# A nanobody against a bacterial DUF6036 protein

The surface this nanobody covers is built from several helices, the loops beside them and short stretches of strand, with acidic, aromatic and aliphatic side chains close together. It belongs to a bacterial DUF6036 domain-containing protein. Every structure here, and the effect of every substitution, is computed rather than measured.

Target sequence: MIFEEIIVKIAKEFDKKKIPYMIVGGQAVLLYGEPRLTEDIDITLGVDIDFLDEIKKVCKKCGLLMIKGITDDFTKKTNVLPCVEKSNRIKVDFIFSYSDYEKQAMNKARRVKIANTFVKFASPEDVIIHKIVAGRPRDMEDIKNILLKQNRKIDKDYIVKWLDEFSKLENYKNIKSEFQKILKSCLNT

Starting nanobody: EVQLVESGGGLVQAGGSLGLSCSASGLKYGFTSKGWYRQAPGKQREFVARIASDEISNYADTVKGRFTISRDNAKNTVYLQMNSLKPEDTAVYYCSSRVFRGIKYWGQGTLVTVSS

Numbering runs sequentially along each chain, without an antibody scheme. Each mutant is compared with the parent, the best design so far. The first parent has no reliably predicted binding pose.

## CDR1 and CDR3 side chains

The F31I mutant is predicted to bind about as well as the parent. Trading an aromatic ring for a branched side chain in CDR1 leaves the pose unresolved, so there are no contacts to interpret. Phe31 stays.

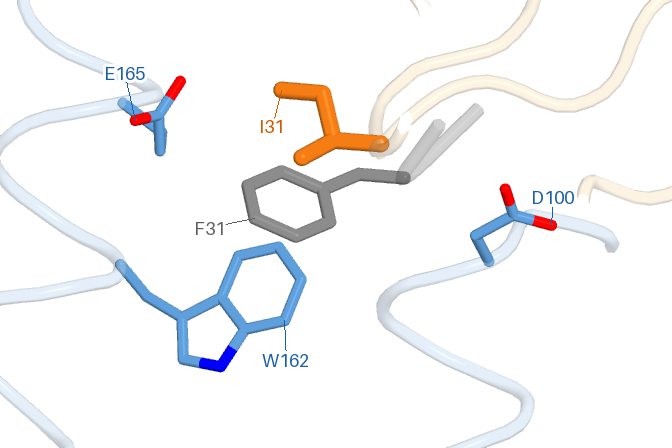
F31I near the target's Asp100, Trp162 and Glu165, with the old side chain gray, the new one orange and target residues blue. Dashes in these pictures mark polar contacts in a single prediction; the text counts only contacts that most of the models share.

The R98S mutant should bind more tightly than the parent. A credible pose now appears, in which the new CDR3 serine only grazes the target's Tyr98 and Ser99. Since serine contributes so little directly, the gain may come from removing a long, charged side chain that hindered docking. This becomes the parent.

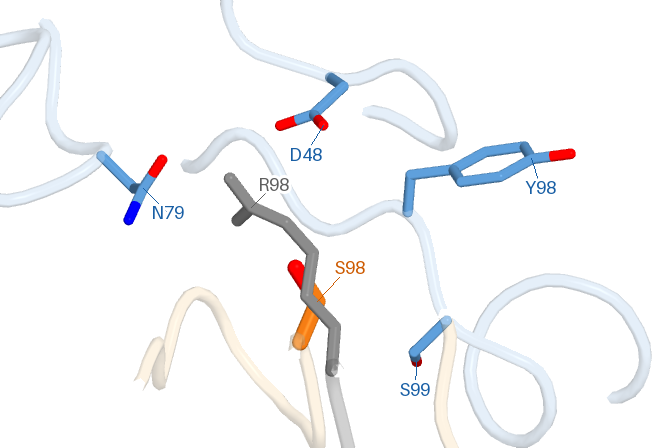
R98S with the target's Asp48, Asn79, Tyr98 and Ser99.

With V99I, predicted affinity holds steady. Either CDR3 residue makes a backbone hydrogen bond to the target's Ser99 and rests against its Phe166. The extra carbon finds no new partner, and Val99 is kept.

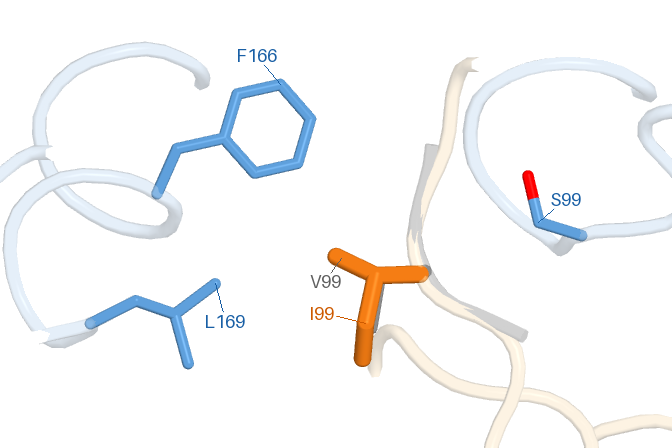
V99I with the target's Ser99, Phe166 and Leu169.

## Around the target's Asp50 and Asp100

Once R50G is made, the modelled interaction weakens. In the parent, Arg50 of CDR2 forms a salt bridge with the target's Asp50 and lies against its Tyr98. Glycine offers neither charge nor packing surface, and the mutant has no dependable pose. The arginine stays, apparently serving as an anchor.

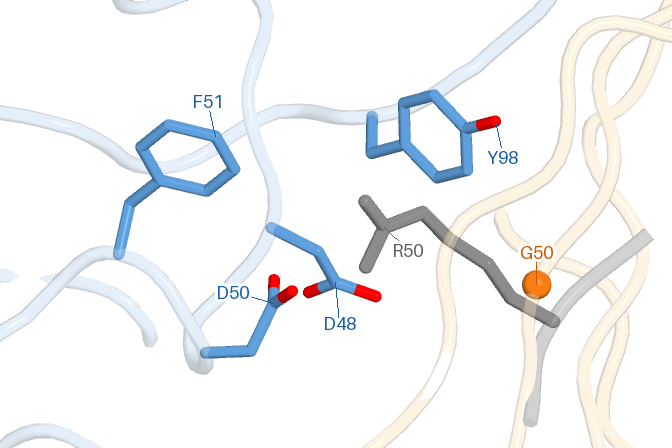
R50G with the target's Asp48, Asp50, Phe51 and Tyr98.

G30S is judged level with the parent in predicted binding. Glycine and serine alike just brush the target's Asp100 from CDR1. The nanobody's Phe31 picks up contact with the target's Trp162, but to no clear benefit, so Gly30 remains.

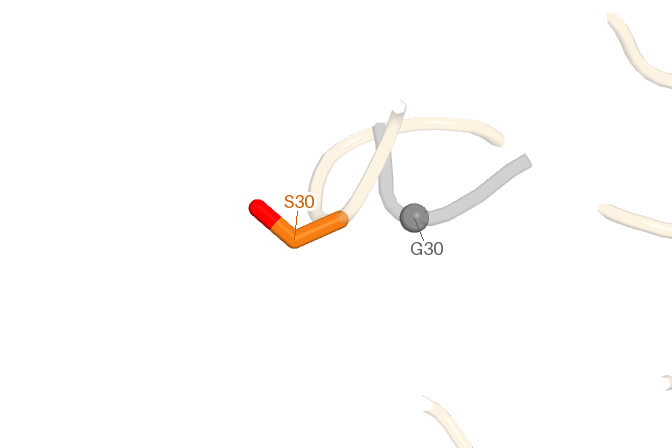
G30S, with no target residue near enough to be drawn.

The S53P mutant should bind less tightly than the parent. Ser53 in CDR2 hydrogen-bonds to the target's Asp100 through both backbone and side chain. Proline lacks the amide hydrogen and the hydroxyl, and it constrains the loop, which may explain why the pose becomes uncertain. It is dropped.

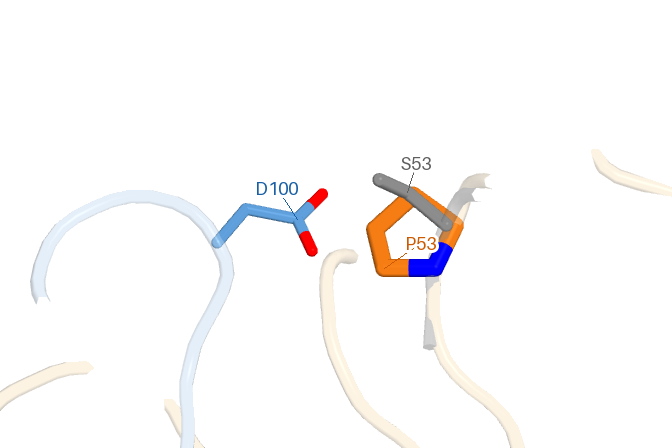
S53P laid onto the parent's pose, beside the target's Asp100.

With S53G + K104R, predicted affinity improves. Gly53 gives up the side-chain hydrogen bond to the target's Asp100 but keeps the backbone one. In CDR3, Arg104 preserves lysine's salt bridge to the target's Asp48 and adds a hydrogen bond to its Asn79, as arginine's broad guanidinium group allows. The nanobody's Phe31 also meets the target's Trp162. Neither substitution is tested alone, so the credit cannot be divided, and both enter the parent.

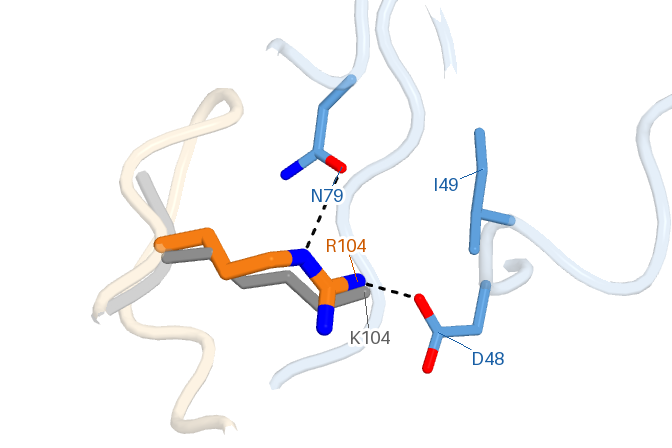
K104R with the target's Asp48, Ile49 and Asn79.

## Along CDR1 and CDR2

Once L27F is made, the modelled interaction is essentially unchanged. Leucine and phenylalanine both lean on the target's Leu169 from CDR1, suggesting that either hydrophobic shape will do. Leu27 is retained.

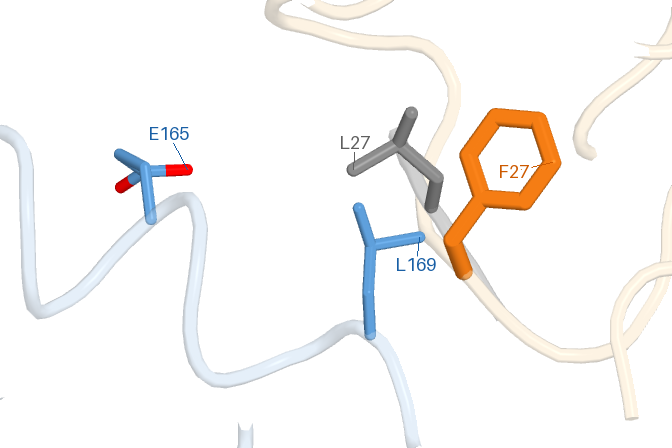
L27F with the target's Glu165 and Leu169.

N58L is judged worse than the parent in predicted binding. Asn58 in CDR2 only skims the target's Tyr98, whereas leucine presses against its Asp50, a poor partner for a nonpolar group. The pose also shifts. The nanobody's Val2, Lys28 and Tyr29 find new contacts, while Leu27 loses the target's Leu169 and Phe31 loses Trp162 and Glu165. Either the mismatch or the rearrangement could account for the cost, and Asn58 stays.

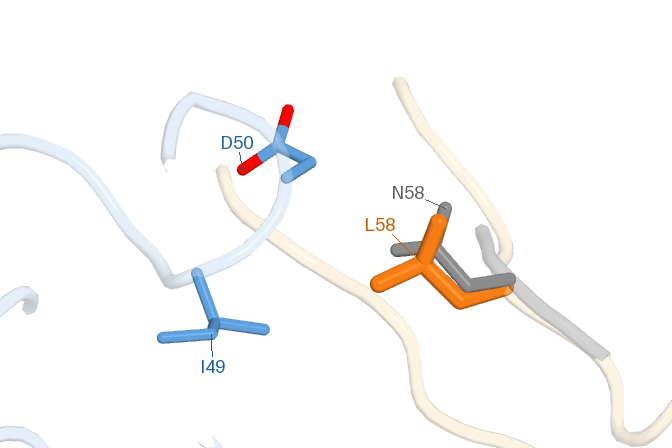
N58L with the target's Ile49 and Asp50, the old binder laid onto the new pose.

The G53I mutant should bind more weakly than the parent. Isoleucine keeps the backbone hydrogen bond to the target's Asp100 but sets a bulky hydrocarbon against that acidic residue. Farther away, the nanobody's Phe100 gains contact with the target's Glu102, while its Leu27, Tyr37 and Gln44 lose the target's Leu169, Ile49 and Lys76, respectively. Taken with the serine and proline results, this suggests that position 53 suits a small residue with a free backbone amide. Glycine stays.

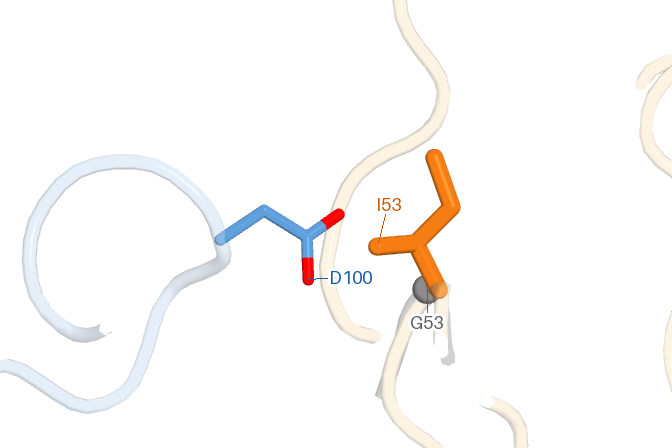
G53I beside the target's Asp100.

With A52F, predicted affinity stays about the same. Alanine in CDR2 touches only the target's Tyr98, while the ring also reaches Ser99, Asp100 and Lys103. The nanobody's Thr32 gains a backbone hydrogen bond to that aspartate, but its Ser33 loses the target's Tyr98 and its Arg104 loses Asn79. Gains and losses may cancel, and Ala52 is kept.

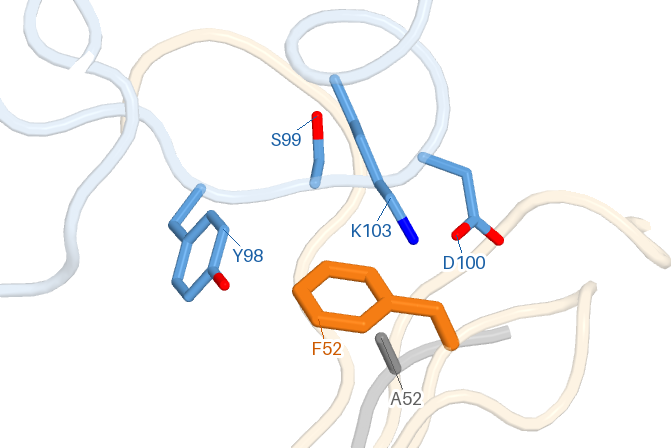
A52F with the target's Tyr98, Ser99, Asp100 and Lys103.

## The loops facing the target's helices

Once F100Y + R101A is made, the modelled interaction remains comparable to the parent's. In CDR3, Phe100 nestles among the target's Tyr101, His130, Val133 and Phe166, and tyrosine keeps all but His130. Ala101 loses arginine's packing on the target's Ile95 and its hydrogen bond to His130. It still touches that histidine and keeps the backbone hydrogen bonds to the target's Ser97 and Glu102. Those main-chain bonds may explain the tolerance, although opposing effects of the two substitutions cannot be excluded. Neither is carried forward.

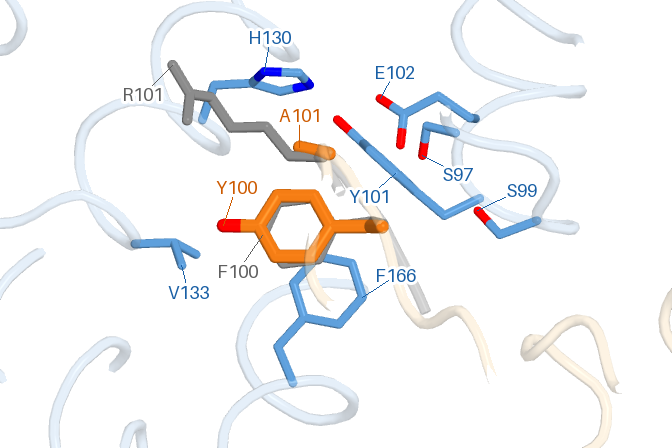
F100Y + R101A amid the target's Ser97, Tyr101, Glu102, His130, Val133 and Phe166.

I103W is judged to bind less well than the parent in the prediction. Both CDR3 side chains lie against the target's Tyr172, so the larger ring adds no partner. The nanobody's Ser33 gains a hydrogen bond to the target's Asp100, but its Arg101 and Arg104 lose their hydrogen bonds to Glu102 and Asn79, and its Tyr37 leaves Ile49. Tryptophan's bulk may nudge the loop out of place. Ile103 stays.

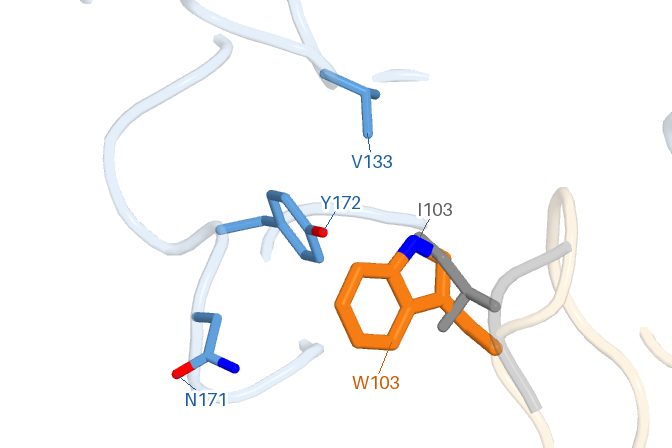
I103W with the target's Val133, Asn171 and Tyr172.

The T32H mutant should bind much as the parent does. Threonine in CDR1 hardly reaches the target's Asp100, whereas histidine makes a backbone hydrogen bond to it and both packs against and hydrogen-bonds to the target's Glu165. Losses elsewhere may offset this, including the backbone bond from the nanobody's Arg101 to the target's Glu102. Thr32 remains.

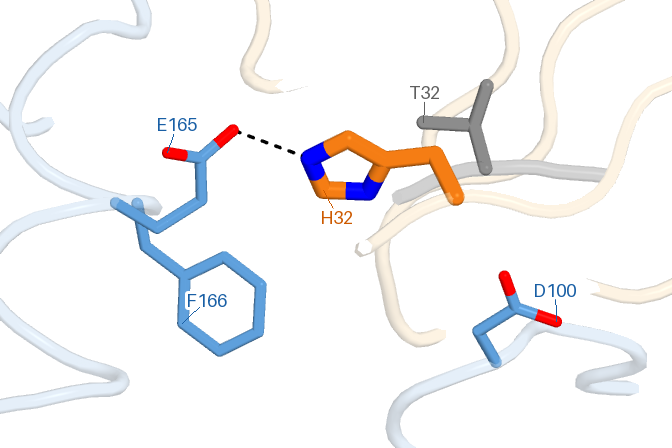
T32H with the target's Asp100, Glu165 and Phe166.

With F100M, predicted affinity rises by a large margin. Methionine keeps the ring's contacts with the target's Tyr101, His130, Val133 and Phe166, and reaches Ile129 as well. Next door, the nanobody's Arg101 gains a salt bridge to the target's Asp42 and a hydrogen bond to Thr44. Its Val99 now meets the target's Leu169, which Leu27 and Tyr105 release, and its Arg50 loses a salt bridge to Asp48 while holding Asp50. A flexible, unbranched side chain plausibly fits this pocket better than a rigid ring, letting CDR3 settle. The substitution is kept.

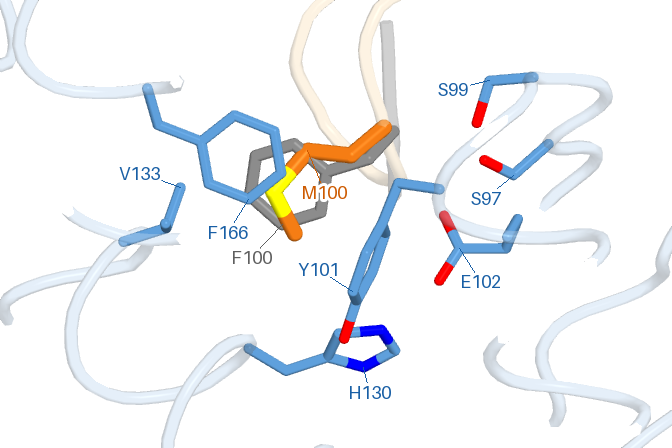
F100M amid the target's Ser97, Tyr101, Glu102, His130, Val133 and Phe166.

## The interface as a whole

The best design is R98S + S53G + K104R + F100M. It is predicted to bind far better than the starting nanobody, with a confidently modelled interface.

Final nanobody: EVQLVESGGGLVQAGGSLGLSCSASGLKYGFTSKGWYRQAPGKQREFVARIAGDEISNYADTVKGRFTISRDNAKNTVYLQMNSLKPEDTAVYYCSSSVMRGIRYWGQGTLVTVSS

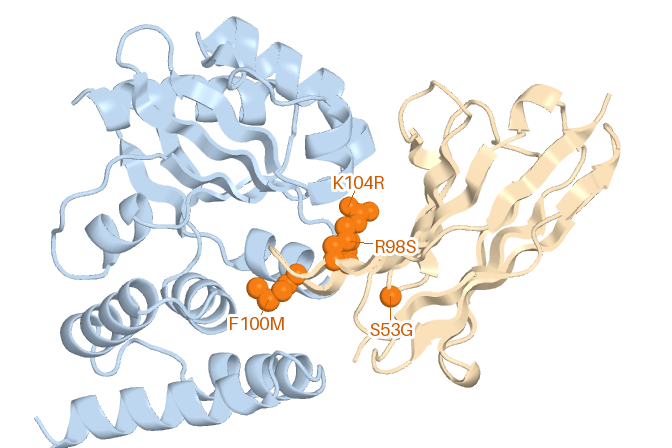
The final complex, with the target pale blue, the nanobody pale orange and the side chains that differ from the start as orange spheres.

The predictions favor an interface led by CDR3. They prefer a small residue at nanobody position 98 and flexible methionine at 100, in the pocket lined by the target's Tyr101, Ile129, His130, Val133 and Phe166. Modest aliphatic side chains at nanobody positions 99 and 103 cover the target's Phe166, Leu169 and Tyr172.

Around that core, the models pair the nanobody's Arg50, Arg101 and Arg104 with the target's Asp50, Asp42 and Asp48, respectively, though only Arg50 is shown to matter by a single substitution. Backbone hydrogen bonds from nanobody positions 53, 99 and 101 tie the loops to the target's Ser97 to Glu102 stretch, while the CDR1 changes tried make little difference.

In the nanobody, the predictions argue against glycine at 50, proline or isoleucine at 53, leucine at 58, arginine at 98 and tryptophan at 103. They favor side chains that fit their site over those that simply add bulk or contacts.